# Mutating a minibinder against a Bro-N domain-containing protein

The target is a Bro-N domain-containing protein from Enterobacterales.

Target sequence: MTALVVTPFSFENHQIRTVSINGNPWFIASDVCLALKISNVSDALYKLDDDERLYLGLTEAQKIDKMAREINIISESGMYTLVLLSLPM

Starting binder sequence: MEERKLRRRYREELRRRGKEVRGDLPAYVAFLRELARFAERLERYNPRVAELFAFFPELILEIRYRGLEDEEDRRAYEEAIRLIERLR

The predicted pose of the binder on its target:
Amino acid sequence: MTALVVTPFSFENHQIRTVSINGNPWFIASDVCLALKISNVSDALYKLDDDERLYLGLTEAQKIDKMAREINIISESGMYTLVLLSLPM
Amino acid sequence: MEERKLRRRYREELRRRGKEVRGDLPAYVAFLRELARFAERLERYNPRVAELFAFFPELILEIRYRGLEDEEDRRAYEEAIRLIERLR
């Protein structure tokens, strides 16, 4: 991962940041969780498969948010999984 | 119980397609058809389902499949757009 391109997209008054990796979108996990009203991001990430999440350490995280020490991103399938988990009942 | 079985089946399908659809637009359209049917079944429980399921595929079409030159790919792209608009 030599460069991170961060593009924010708006959804229901929430901004969801995306990162393109090899032509595929990944989504900032905390942004998705906030939009879905999921309060415990770590629990949500735990329910995803290993290939549906990626940990970005200090150097990469600061390219996205200069105040961040780490950022988790999730794949397309991870995003849909969190949507399914957030539905009532 | 039925909803939970549907969610598990859908997640299993997402995992399989995550390996298959990554550059194959016709396969992605097949996935969108199933996504639309699933959204229609869940909409009565949470109306946000359709909006969420329309928003993210639209981004993926723009990021991964933009600039296709093949006529069959263009037709598939147009069908994908129609499916997304049905979800709205």

Every gain, loss or unchanged result below, like every structure, is computed rather than measured.

## Glu3→Met/Tyr45→Ala/Arg48→Tyr/Ile60→Leu

What do these four mutations do to the starting binder? Their predicted effect is negative, so the start remains the template, the best design so far. In it, binder Arg48 forms a salt bridge with target Glu12 and a hydrogen bond to the target's Ala35 backbone, while Ile60 rests on target Pro25 and Glu76. Binder Glu3 and Tyr45 make little or no contact. The candidate cannot be placed reliably on the target, and no single mutation can be blamed.

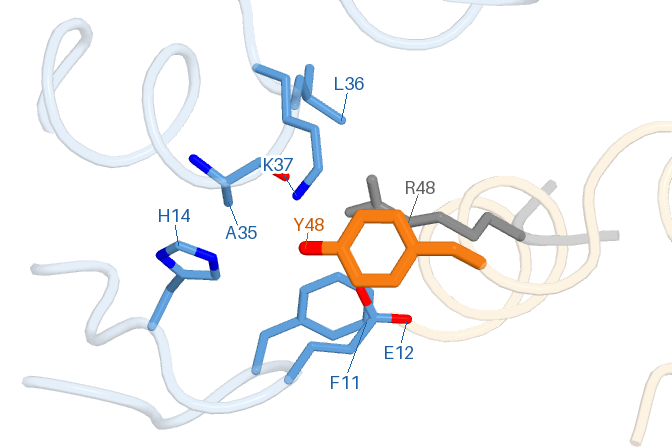
Arg48→Tyr is overlaid on the template's pose near target Glu12, Ala35 and Lys37, with the old side chain gray, the new one orange and target residues blue. The close-ups each come from a single predicted structure, whose polar contacts are dashed; the text goes by what most predictions agree on, which may be fewer bonds.

## Tyr28→Ala

What happens when Tyr28, in the binder's second helix, shrinks to alanine? The predicted effect is negative. The tyrosine lies against target Glu76 and hydrogen-bonds to it. Alanine has neither ring nor hydroxyl, which may explain why this candidate's position on the target is uncertain.

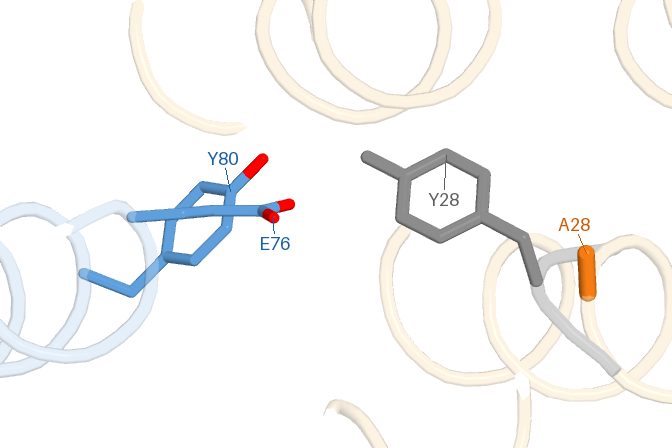
Tyr28→Ala is overlaid on the template's pose beside target Glu76 and Tyr80.

## Ile60→Ala

And alanine at position 60, in the third helix? Here the predicted effect is about neutral, and the template is unchanged. Isoleucine sits against target Pro25 and Glu76, whereas alanine only grazes them, so that packing seems to contribute little.

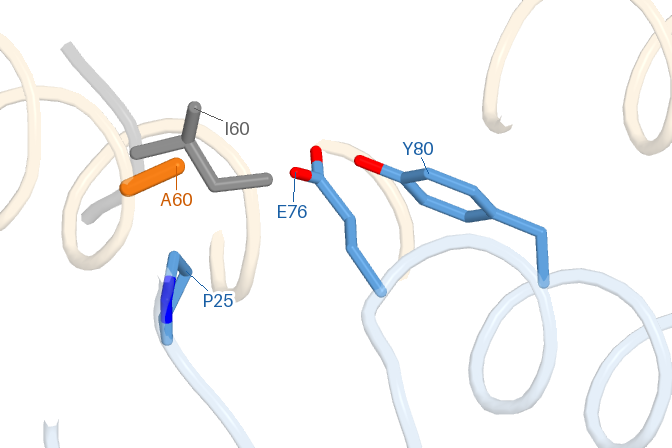
Ile60→Ala is shown with target Pro25, Glu76 and Tyr80.

## Leu59→Phe

How does an aromatic ring fare at neighbouring position 59? It has a negative predicted effect. The binder's leucine contacts target Phe9, but the candidate has no dependable placement. Aromatic rings can pack well together, yet this spot may not accommodate a larger, rigid side chain.

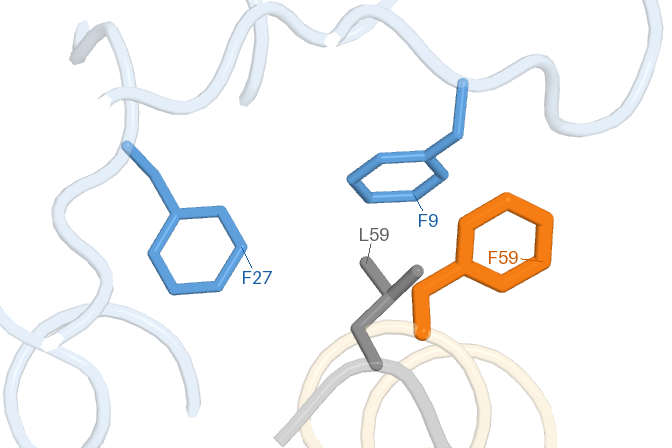
Leu59→Phe appears beside target Phe9 and Phe27.

## Glu3→Pro/Leu59→Ile/Ile60→Val/Glu62→Arg

What comes of combining an early proline with three mutations in the third helix? The predicted effect is positive, and this candidate becomes the template. Binder Ile59 keeps leucine's contact with target Phe9 and adds Phe27, while Val60 still meets target Pro25 and Glu76. Binder Arg62 brushes target Phe9, and Pro3 has no stable partner. A better fit at position 59 is plausible, but these four mutations share the credit.

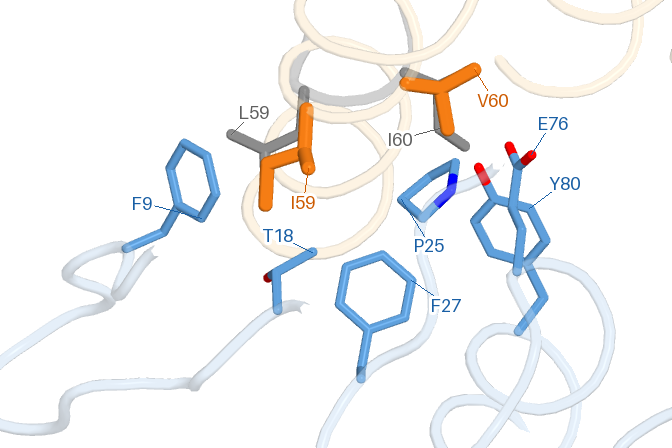
Leu59→Ile/Ile60→Val is shown among target Phe9, Pro25, Phe27 and Glu76.

## Arg7→Glu/Asn46→Asp/Leu52→Ile/Phe55→Trp

How do two new acids and two hydrophobic swaps combine? Together they have a negative predicted effect. Binder position 7 loses target Leu85, and position 52 loses target Leu36. Meanwhile, Asp46 adds target Pro88 and Trp55 gains a hydrogen bond to the target's Ser10 backbone. The lost packing or the charge reversal may outweigh those additions.

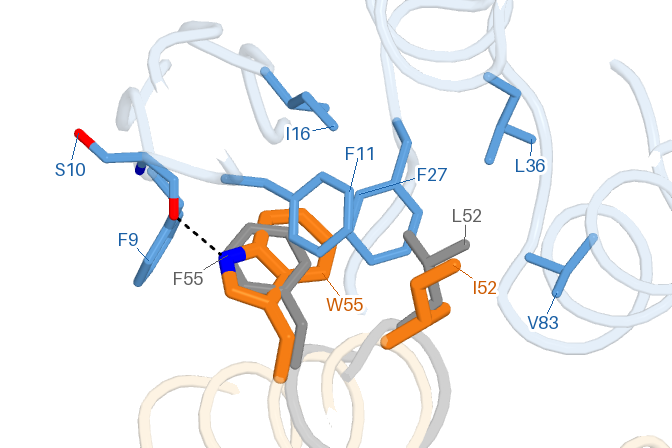
Leu52→Ile/Phe55→Trp is drawn with target Ser10, Phe11, Leu36 and Val83.

## Val49→Ala/Phe55→Tyr/Ile59→Leu

What follows from these three mutations along the third helix? The predicted effect is strongly negative. In the template, Phe55 covers target Phe9, Ser10, Phe11 and Ile16, Ile59 meets target Phe9 and Phe27, and Val49 skims target Val83 and Leu87. The candidate finds no convincing arrangement, perhaps because several hydrophobic contacts change at once.

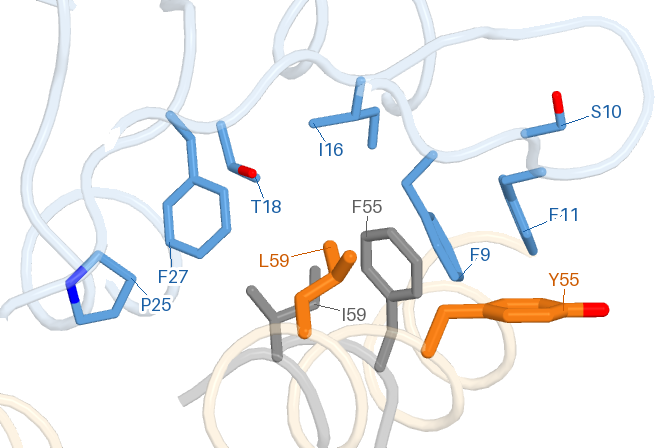
Phe55→Tyr/Ile59→Leu appears near target Phe9, Phe11, Ile16 and Phe27.

## Arg64→His

What does histidine do at position 64, late in the third helix? Its predicted effect is negative. Arginine hydrogen-bonds to target Asn24 and forms a salt bridge with target Glu76. Histidine, shorter and usually uncharged, instead bonds to the target's Gly23 backbone and leans on its Pro25. Neither this nor extra packing elsewhere appears to replace arginine's interactions.

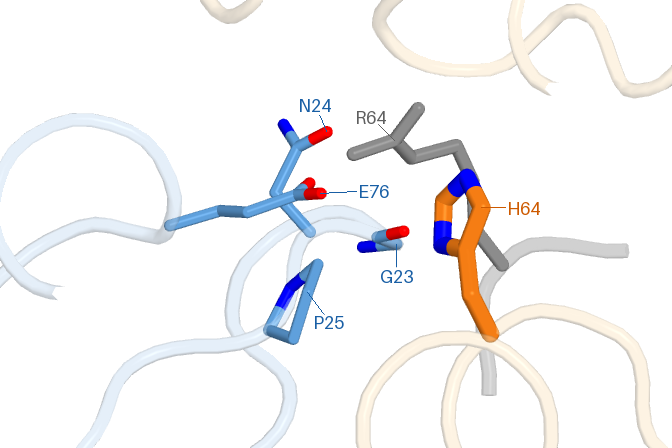
Arg64→His is shown with target Gly23, Asn24, Pro25 and Glu76.

## Arg7→Lys/Leu35→Ser/Phe56→Tyr

What if each helix takes one mutation? The result is a large negative predicted effect. In the template, Arg7 contacts target Leu84 and Leu85, Leu35 meets target Tyr80, and Phe56 sits among target Phe27, Met79 and Tyr80. Burying hydroxyl groups in such oily surroundings could be costly, although the candidate has no reliable pose to support that explanation.

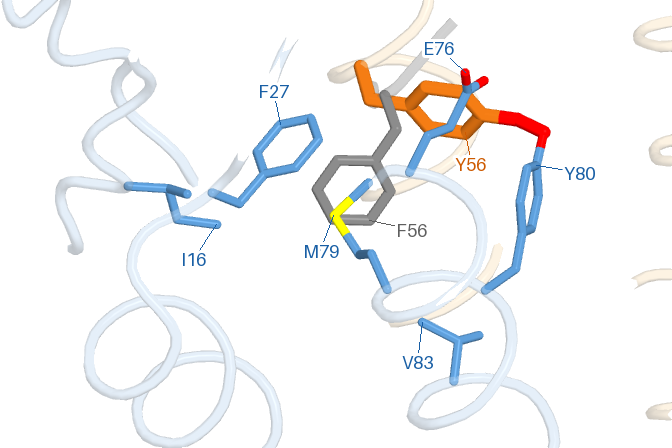
Phe56→Tyr is drawn among target Phe27, Met79 and Tyr80.

## Gly18→Val

How does the binder respond when Gly18, in its first helix, gains a side chain? The predicted effect is positive, so Val18 joins the template. Glycine made no lasting contact, whereas valine reaches Glu76, Ser77 and Tyr80 on a target helix. It probably fills unused space beside Tyr80, a ring that other binder residues already touch.

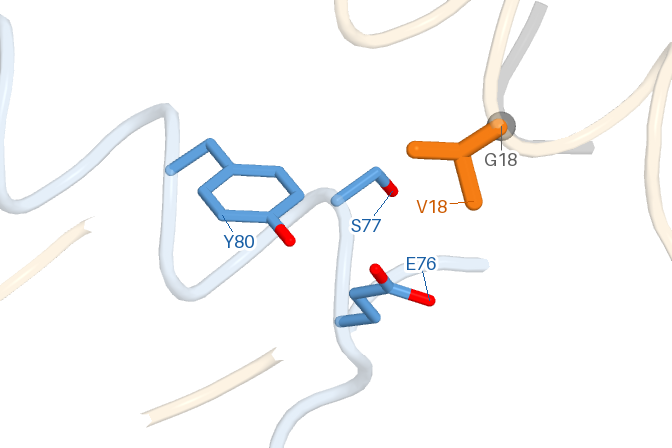
Gly18→Val appears beside target Glu76, Ser77 and Tyr80.

## Glu51→Ser

What about serine for Glu51 in the third helix? This mutation has a positive predicted effect and is carried forward. Both side chains touch target Phe11, but glutamate also puts a negative charge near target Glu12. Neutral serine likely relieves that repulsion while preserving the contact.

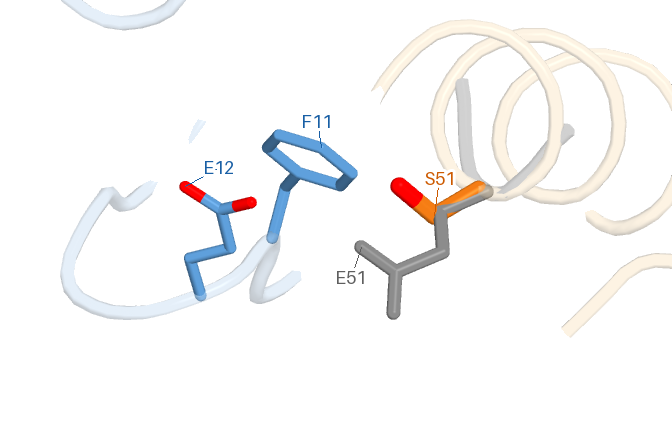
Glu51→Ser is shown next to target Phe11 and Glu12.

## Arg48→Glu

What does reversing the charge at binder position 48 do? The predicted effect is negative. Glutamate removes a like-charge pairing with target Lys37, but gives up the salt bridge to target Glu12 and the bond to the target's Ala35 backbone. It also puts an acid near Glu12, which seems the more influential charged neighbour.

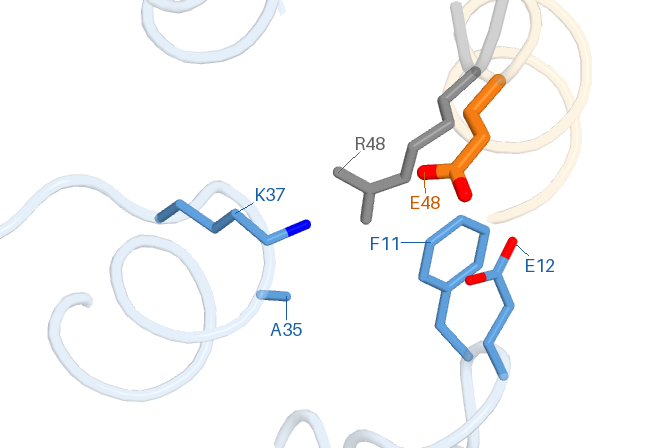
Arg48→Glu is drawn with target Glu12, Ala35 and Lys37.

## Tyr45→Gln

How does glutamine compare with tyrosine at the end of the second helix? Its predicted effect is strongly negative. Binder Tyr45 had no stable partner at the start, but now lies along the target's last residues, Leu87, Pro88 and Met89. Glutamine only brushes the latter two, and binder Leu42 loses target Leu87 as well. This nonpolar tail appears to favor a broad ring.

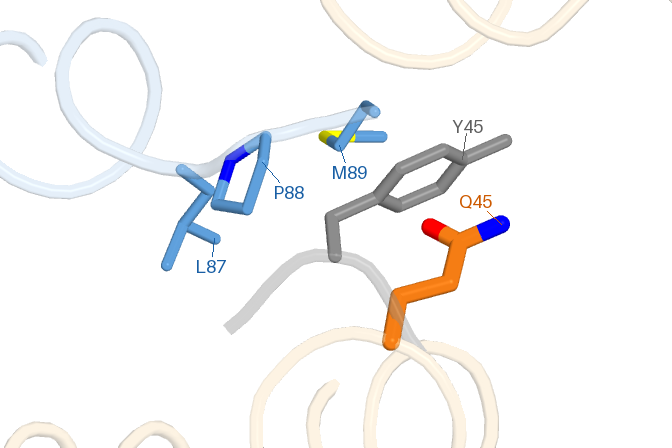
Tyr45→Gln appears alongside target Leu87, Pro88 and Met89.

## Arg7→Tyr

What happens with tyrosine at position 7, in the first helix? A negative effect is predicted. In this template, arginine lies against target Leu84, Leu85 and Met89 and hydrogen-bonds to the target's Leu87 backbone. Tyrosine retains only Leu84 and Leu85. Binder Pro3, Leu6 and Tyr45 also lose target Met89, suggesting that arginine helps position the tail.

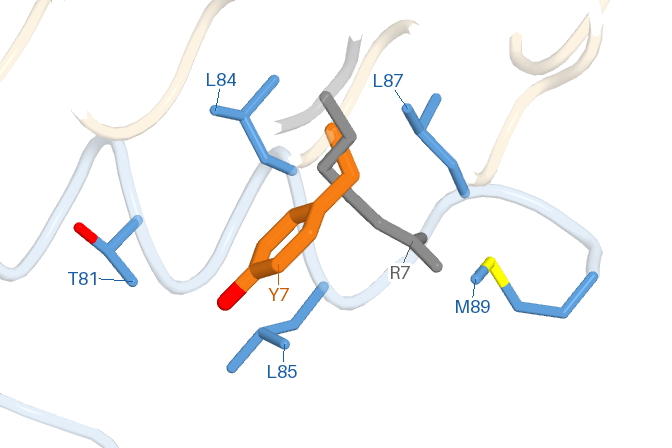
Arg7→Tyr is shown with target Leu84, Leu85, Leu87 and Met89.

## Arg7→Ile

And isoleucine at the same position? The predicted effect is negative, by a large margin. Isoleucine touches target Leu87 and Met89, but loses Leu84, Leu85 and the backbone hydrogen bond. New polar contacts from binder Arg15 apparently cannot compensate. Arginine's advantage may be its combination of a long nonpolar stem and a hydrogen-bonding tip.

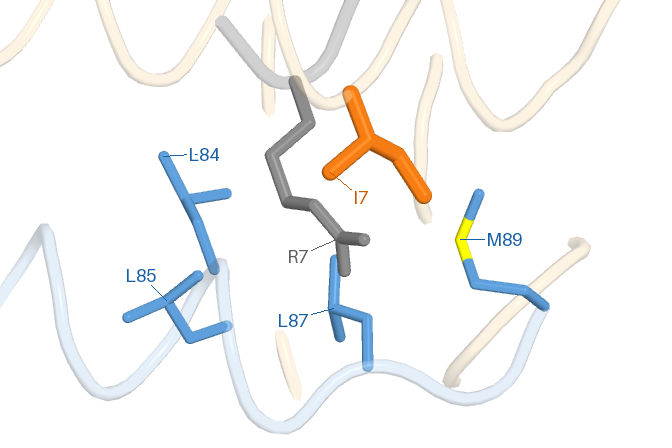
Arg7→Ile is drawn near target Leu84, Leu85, Leu87 and Met89.

## Asn46→Asp/Val49→Ile/Gly67→Asn

What do two loop mutations and a larger residue at position 49 bring? Their predicted effect is positive, and all three enter the template. Binder Asp46 touches target Leu87 as asparagine did, Ile49 only skims target Val83 and Leu87 where valine rested on Leu87, and Asn67 has no regular partner. Binder Ile63 gains target Asn24, but the contacts do not clearly explain the improvement.

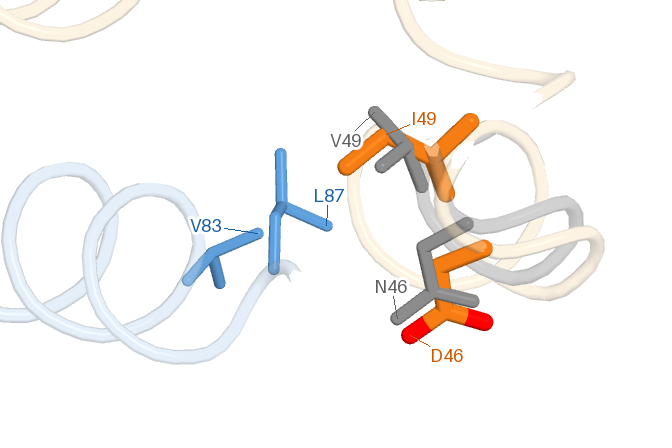
Asn46→Asp/Val49→Ile appears with target Val83 and Leu87.

## Arg7→Gln/Tyr10→Asp/Phe55→Tyr/Arg64→Lys

How do these four mutations across the first and third helices fare? They produce a strongly negative predicted effect. Binder Gln7 loses arginine's hydrogen bonds to the target backbone at Leu84 and Leu87, and Asp10 loses tyrosine's packing against target Leu84. Binder Lys64, though still positive, keeps neither the bond to target Asn24 nor the bridge to target Glu76. These losses probably outweigh Tyr55's new bonds to the target backbone at Phe9 and Ser10.

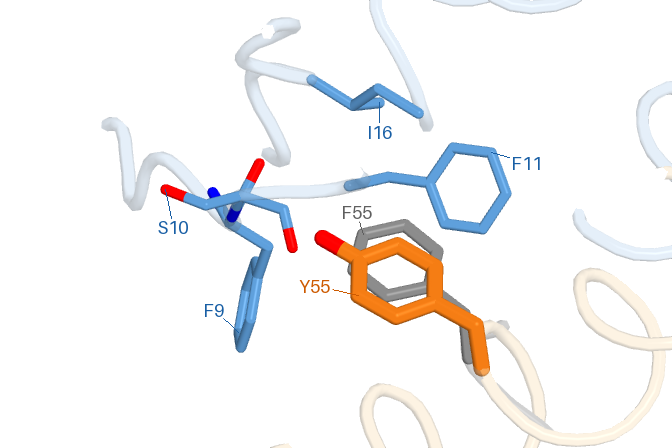
Phe55→Tyr is shown against target Phe9, Ser10, Phe11 and Ile16.

## Arg64→Tyr

What does an aromatic side chain do at position 64? The predicted effect is negative. Tyrosine spreads over target Gly23, Asn24 and Pro25, but gives up the hydrogen bond to Asn24 and the salt bridge to target Glu76. As with histidine, added packing seems a poor trade for those polar contacts.

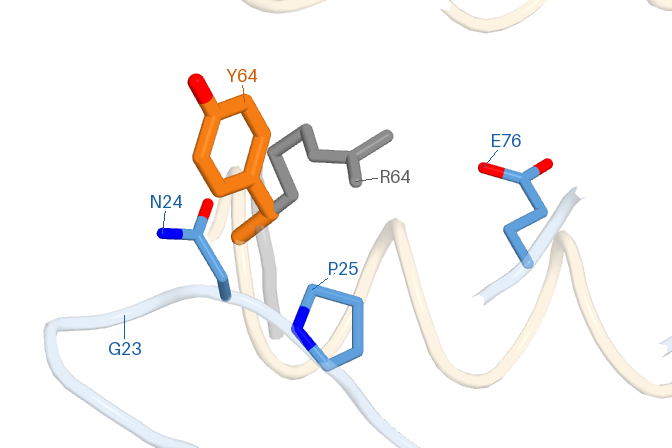
Arg64→Tyr is drawn beside target Gly23, Asn24, Pro25 and Glu76.

## Ile59→Met

How does methionine compare with isoleucine at position 59? Its predicted effect is negative. Both reach target Phe9 and Phe27, so the contacts offer no explanation. One possibility is that flexible methionine costs more to hold in place.

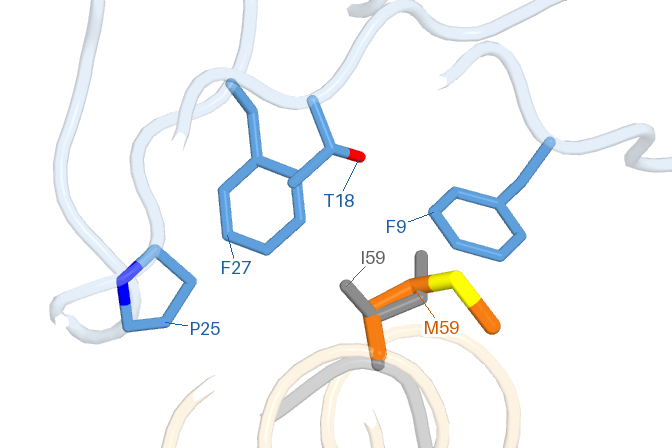
Ile59→Met appears with target Phe9, Thr18, Pro25 and Phe27.

## The final design and what the target favors

The best design carries Glu3→Pro/Gly18→Val/Asn46→Asp/Val49→Ile/Glu51→Ser/Leu59→Ile/Ile60→Val/Glu62→Arg/Gly67→Asn. Relative to the start, the predicted effect is strongly positive, and the interface is modelled with confidence.

Final binder sequence: MEPRKLRRRYREELRRRVKEVRGDLPAYVAFLRELARFAERLERYDPRIASLFAFFPEIVLRIRYRNLEDEEDRRAYEEAIRLIERLR

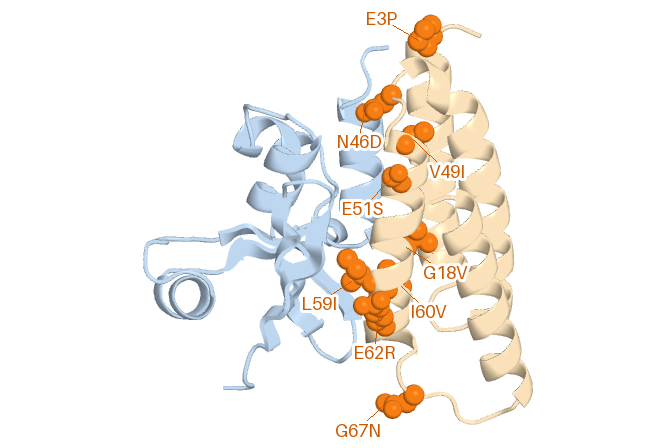
The final complex shows the target in pale blue and the binder in pale orange, with side chains that differ from the start as orange spheres.

The predictions favor a hydrophobic core. Binder Leu52, Phe55, Phe56 and Ile59 cover the target's Phe9, Phe11 and Phe27, while binder Val18, Phe31, Leu35 and Phe53 surround target Tyr80. Valine is preferred to glycine at binder position 18. Position 59 seems sensitive to shape, disfavoring phenylalanine and methionine, whereas position 60 tolerates a small side chain.

Around that core, the predictions favor binder Tyr45 and Arg7 against the target's tail, one supplying a ring and the other both packing and backbone hydrogen bonds. They also favor Arg48 opposite target Glu12, with Tyr28 and Arg64 as partners for target Glu76.

They argue against acids at binder positions 48 and 51, near target Glu12, and against trading Arg7 or Arg64 for a side chain that offers only packing. A new hydrogen bond is no guarantee of stronger predicted binding when established contacts are lost alongside it.